The target is a putative polyketide cyclase/dehydrase, a START-like domain-containing protein from Mesangiospermae, and the sequence shown may be a single domain of it.

Target: MDKQDSHHNQALLPNQCGSSHSQTIDAPLPLVWSIIRQFDNPQAHKQFIKSCTMRAGDGGTAGSIREVTVSSGLPGSSSMERLDKLDDDKHVMNFSIVGGDHKLANYSSITTLHKEDEEEEKGGSEKTVVTQSYVVDVPAGSSKEDTCLFADTIVGCNLRSLAKVTEKMAENSVHQEVLVRQMYC

Starting minibinder: MLVFIYLKKLNLGGEIWVAIIVVFKDDSGDKELDVEVQFQKLEGSIEEVAEEVRKEYSKPENTVYVKIVN

The structures and binding effects described here, however plausible, are computed predictions and have not been measured.

Round 1 introduces p.Val37His into the binder's third strand, where valine packs against target Phe48, Thr153 and Cys157. One would expect the variant to bind more weakly than the template (the best design so far, here the starting one), which is kept. His37 touches only Thr153. The larger, more polar imidazole probably fits poorly in a mostly nonpolar site that suits a compact side chain.

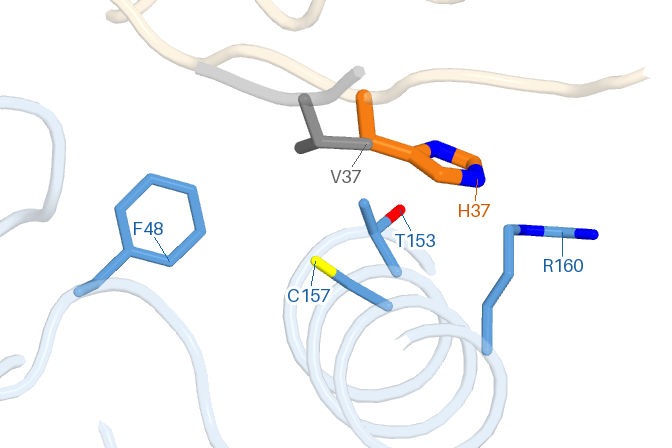
Close-up of p.Val37His with target Phe48, Thr153, Cys157 and Arg160, showing the old side chain in gray, the new one in orange and target residues in blue. Throughout, dashed lines are the polar contacts of just the one model drawn; the text goes by what most predictions agree on, which may be fewer bonds.

Round 2 tests p.Glu15Ser in the second strand, where the glutamate forms a salt bridge with target Lys103. The variant probably binds about as strongly as the template, which stays in place. Ser15 makes no consistent contact with the target. The salt bridge thus appears to contribute little, as is common when water competes for both charges.

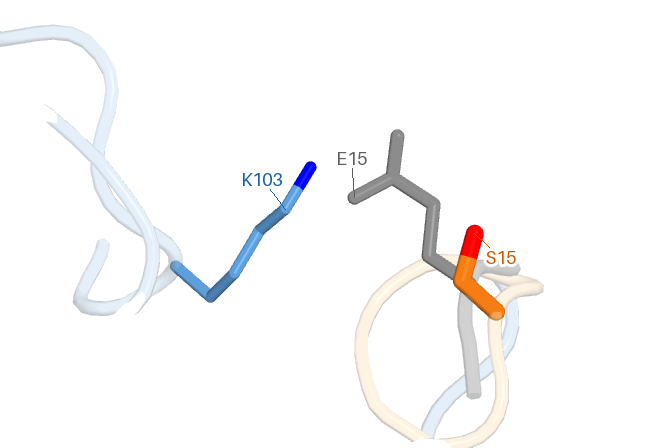
The p.Glu15Ser substitution with target Lys103.

In round 3, p.Phe39Glu replaces a third-strand residue that packs against target Gly73, Leu74, Pro75, Phe150 and Thr153 and shares a backbone hydrogen bond with Gly73. Against the template, the variant likely loses on binding by a wide margin, and it is discarded. No reliable bound arrangement emerges, so the glutamate's contacts cannot be described. The phenyl ring presumably anchors the binder between a target loop and helix, where a carboxylate would offer less nonpolar surface and be costly to bury.

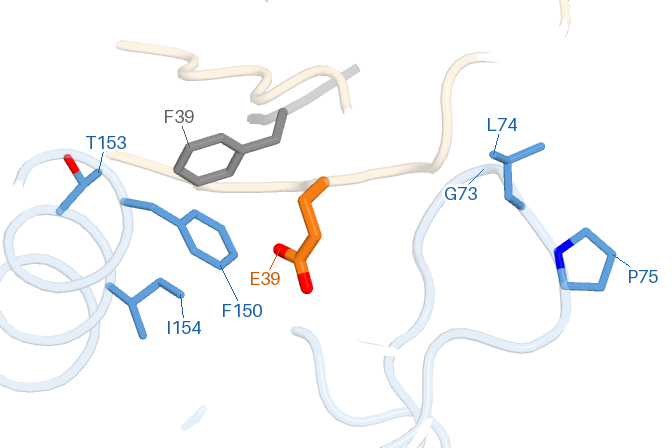
The p.Phe39Glu substitution with target Gly73, Leu74, Pro75, Phe150, Thr153 and Ile154.

Round 4 makes p.Leu12Val in the first strand, where leucine contacts target Lys103, Asp146 and Phe150. With the template as the baseline, the substitution lowers predicted affinity and is not adopted. Val12 retains Lys103 and Phe150 and adds Pro75, but no longer reaches Asp146. Elsewhere, binder Leu10 gains target Phe150, binder Phe39 gains target Ile154, and the salt bridge from binder Glu15 disappears. The added contacts apparently do not compensate for a poorer side-chain shape at position 12.

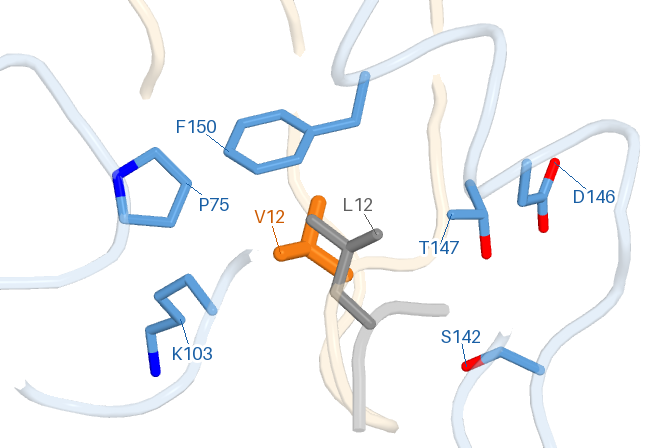
The p.Leu12Val substitution with target Pro75, Lys103, Asp146 and Phe150.

Round 5 examines p.Asp34Glu, at a third-strand position that forms a salt bridge with target Lys164. Of the template and the variant, neither is predicted to be clearly the better binder, so the template stands. Glu34 makes the same salt bridge. The flexible lysine can probably accommodate an acidic partner that is one methylene longer.

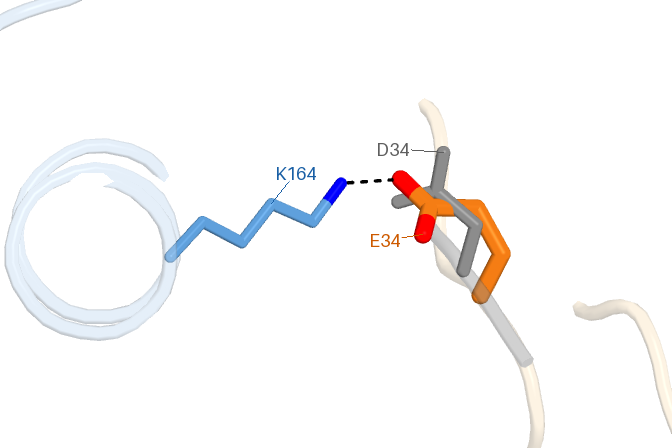
The p.Asp34Glu substitution with target Lys164.

In round 6, the binder is modified through p.Leu12Met, again replacing the leucine that lies against target Lys103, Asp146 and Phe150. Its predicted affinity falls, and leucine is retained. Met12 touches Lys103 and Phe150 but not Asp146, while binder Ile21 and Gln38 pick up target Thr153 and Gly73, respectively. Valine and methionine both give up the Asp146 contact, which suggests that hydrophobicity is not enough and that leucine's combination of length and branching matters.

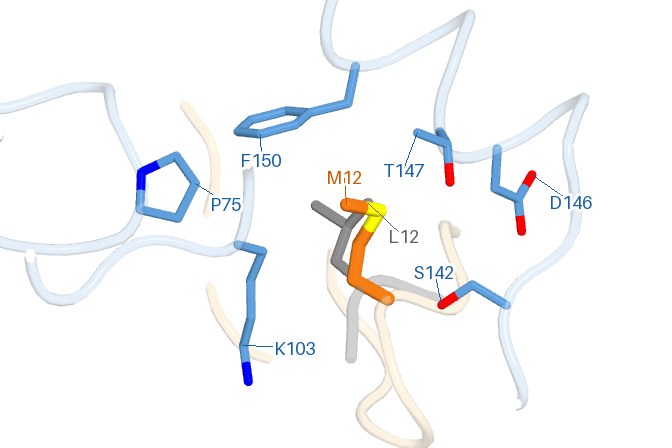
The p.Leu12Met substitution with target Lys103, Asp146 and Phe150.

Round 7 introduces p.Val35Leu in the third strand, where valine rests against target Arg160. One would expect this variant to bind about as tightly as the template, which is unchanged. Leu35 also rests against Arg160 and gains no other partner. Either aliphatic group can probably lie along the arginine's hydrocarbon stem.

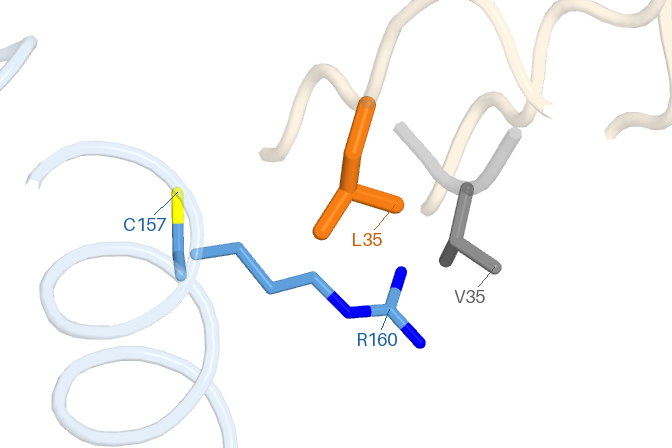
The p.Val35Leu substitution with target Cys157 and Arg160.

Round 8 tests p.Asn11Phe, at a first-strand residue whose backbone hydrogen-bonds to target Asp146. The variant probably binds with much the same strength and is not carried forward. Phe11 preserves that bond and adds a backbone hydrogen bond with target Ser143. Binder Gly14 also pairs with the backbone of target Gly141, and binder Trp17 contacts target Lys103. Position 11 seems to act through its main chain, although the contacts do not explain why these additions bring no predicted benefit.

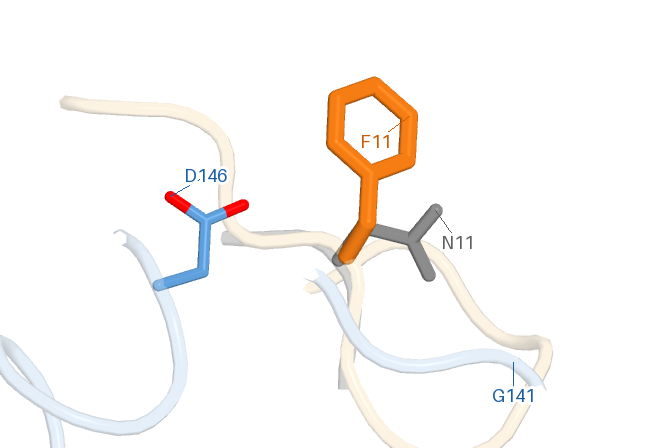
The p.Asn11Phe substitution with target Gly141 and Asp146.

In round 9, p.Trp17Tyr alters a second-strand residue that packs on target Pro75. Against the template, the variant likely wins on binding, and it becomes the new template. Tyr17 still packs on Pro75, a typical pairing of an aromatic ring with proline. Binder Leu10 gains target Phe150, and binder Gly14 forms a backbone hydrogen bond with target Gly141. Binder Phe39 gains target Phe48 but loses Pro75 and its hydrogen bond to Gly73, and the salt bridge from binder Glu15 is also lost. The smaller ring may let the strands settle more favorably on the target, though no single contact accounts for the result.

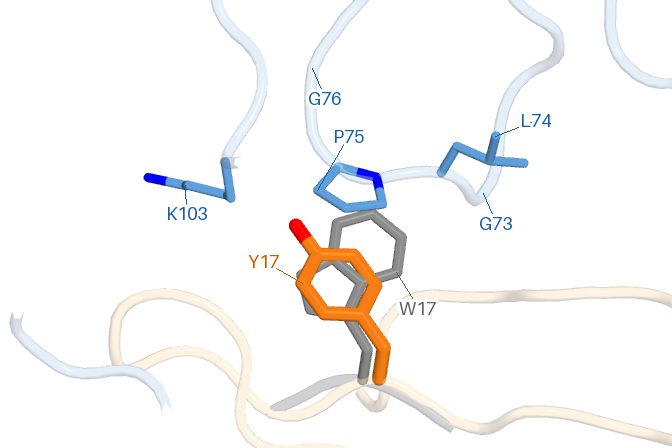
The p.Trp17Tyr substitution with target Gly73, Leu74, Pro75, Gly76 and Lys103.

Round 10 makes p.Gln40Met in the third strand, where glutamine only grazes target Gly73. Relative to the Tyr17 template, the substitution keeps predicted affinity near baseline and is set aside. Met40 forms a backbone hydrogen bond with Gly73. That bond does not involve the side chain, which probably has little role at the interface.

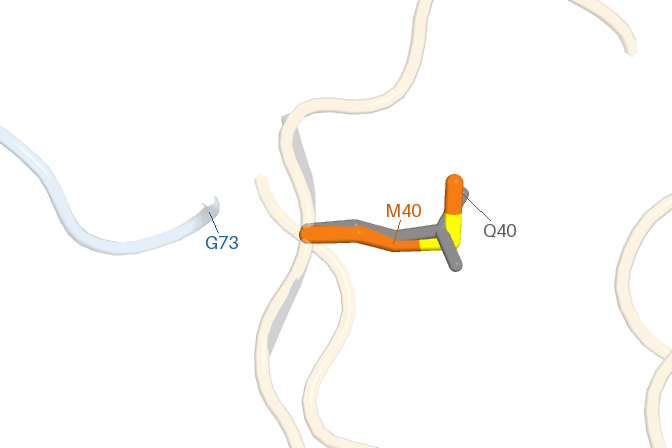
The p.Gln40Met substitution with target Gly73.

Round 11 examines p.Leu10Arg in the first strand, where leucine packs against target Asp146, Leu149 and Phe150. Of the two designs, the template is predicted to be by far the better binder, and it is retained. Arg10 touches only Leu149 and forms no salt bridge with the nearby Asp146. Binder Lys8 loses target Leu149, and binder Asn11 and Leu12 lose their hydrogen bond and packing, respectively, with Asp146. A long, charged side chain on this hydrophobic patch probably unseats the strand from the target helix.

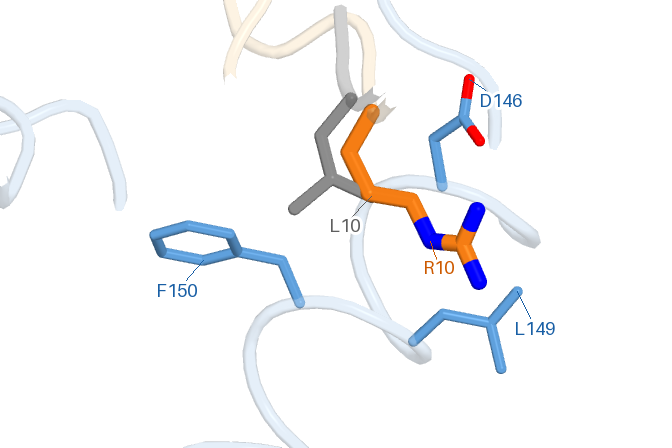
The p.Leu10Arg substitution with target Asp146, Leu149 and Phe150.

In round 12, the binder is modified through p.Val37Leu, at the valine that contacts target Phe48, Thr153 and Cys157. Its predicted affinity drops sharply, and valine is kept. Leu37 retains all three partners and adds target Ile154, while binder Phe39 exchanges target Phe48 for Pro75. The contacts alone do not explain so large a loss. Together with the histidine result, it suggests a tight site in which a larger side chain, even a nonpolar one, disturbs the fit.

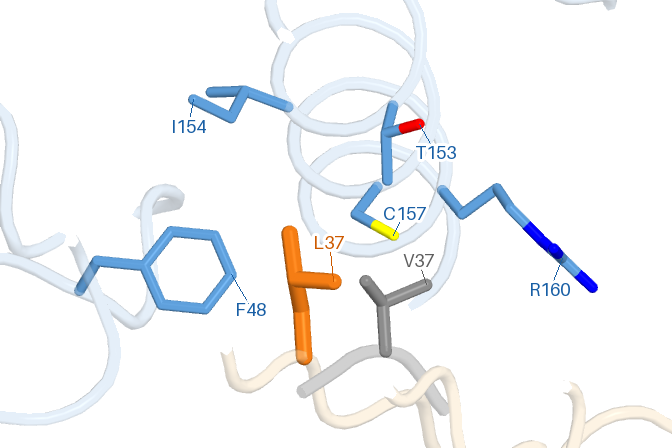
The p.Val37Leu substitution with target Phe48, Thr153, Ile154 and Cys157.

Round 13 introduces p.Ala19Leu in the second strand, where alanine has no persistent contact with the target. One would expect the variant to bind more tightly than the template, and it takes over that role, carrying Tyr17 with it. Leu19 reaches target Leu149, which binder Lys8 and Leu10 also touch. The longer side chain probably fills vacant space and buries more of this helix's hydrophobic face.

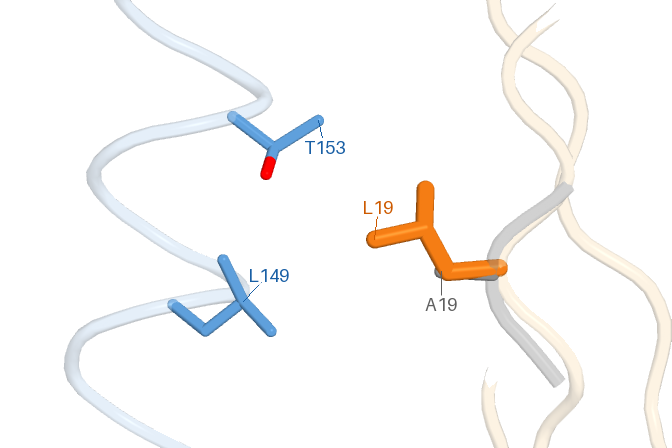
The p.Ala19Leu substitution with target Leu149 and Thr153.

Round 14 tests p.Asn11Gln, at the residue whose backbone hydrogen-bonds to target Asp146. The variant probably binds about as strongly as the template, so asparagine stays. Gln11 maintains the bond. Binder Gly13 gains a backbone hydrogen bond with target Gly141, and binder Glu15 and Tyr17 engage target Lys103, by a salt bridge and by packing. Meanwhile, binder Leu12 loses target Pro75, and binder Phe39 loses target Phe48 and Ile154. As with phenylalanine, the outcome is consistent with a position where the backbone matters more than the side chain.

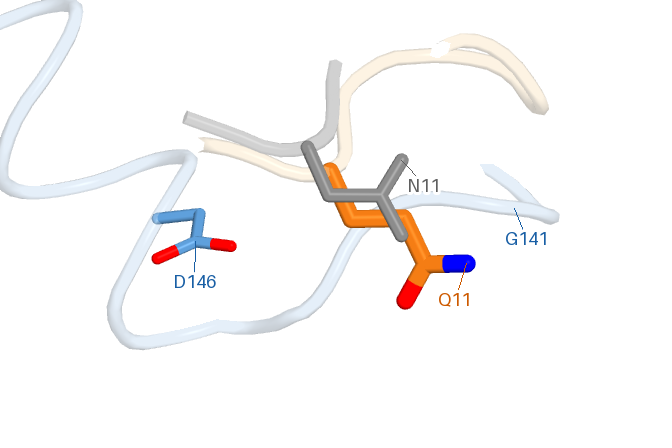
The p.Asn11Gln substitution with target Gly141 and Asp146.

In round 15, p.Lys41Leu replaces a third-strand lysine that makes only marginal contact with target Gly73. Against the template, it likely comes close to a tie on binding and is not adopted. Leu41 has no stable target partner. Binder Glu15 and Tyr17 engage target Lys103, and binder Phe39 regains its backbone bond with target Gly73 while losing Phe48. Binder Leu12 and Gly14 lose target Pro75 and Gly141, respectively. Position 41 probably lies too far toward the edge for its side chain to matter.

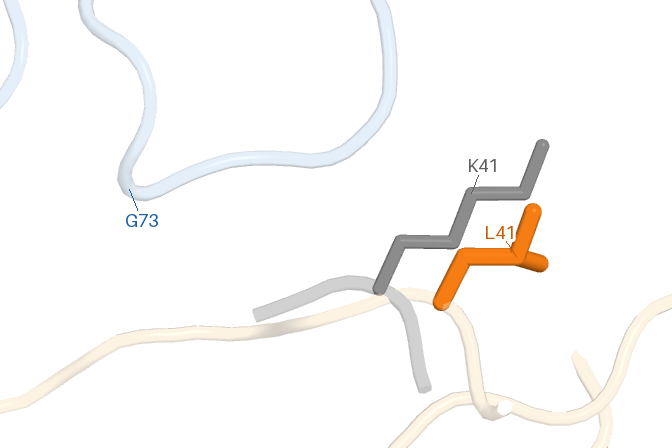
The p.Lys41Leu substitution with target Gly73.

The best design overall is p.Trp17Tyr + p.Ala19Leu, which has a confidently modelled interface and is predicted to bind far better than the starting minibinder.

Final minibinder: MLVFIYLKKLNLGGEIYVLIIVVFKDDSGDKELDVEVQFQKLEGSIEEVAEEVRKEYSKPENTVYVKIVN

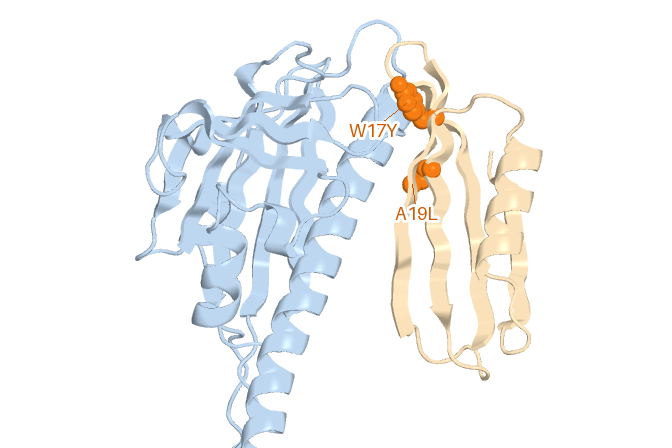
The whole final complex, with the target in pale blue, the binder in pale orange and the side chains that differ from the start as orange spheres.

For this target, the predictions favor binder strands that lay well-fitted nonpolar side chains against the helical surface from Asp146 to Cys157 and the loop around Pro75. Binder Phe39 supplies an aromatic anchor among target Phe48, Leu74, Phe150, Thr153 and Ile154, with compact Val37 beside it. Leucines at binder positions 10 and 12 cover target Asp146 and Phe150, and leucine is preferred to alanine at 19, where it reaches target Leu149. At binder position 17, tyrosine is preferred to tryptophan against target Pro75.

Binder positions 11, 15, 34, 35, 40 and 41 tolerate the substitutions tried, although those at 34 and 35 preserve the acidic and aliphatic character, respectively. The predictions argue against charge at binder positions 10 and 39, side chains larger than valine at 37, and valine or methionine at 12. Extra contacts or backbone hydrogen bonds do not by themselves signal higher predicted affinity, which appears to depend more on how well the nonpolar side chains fit.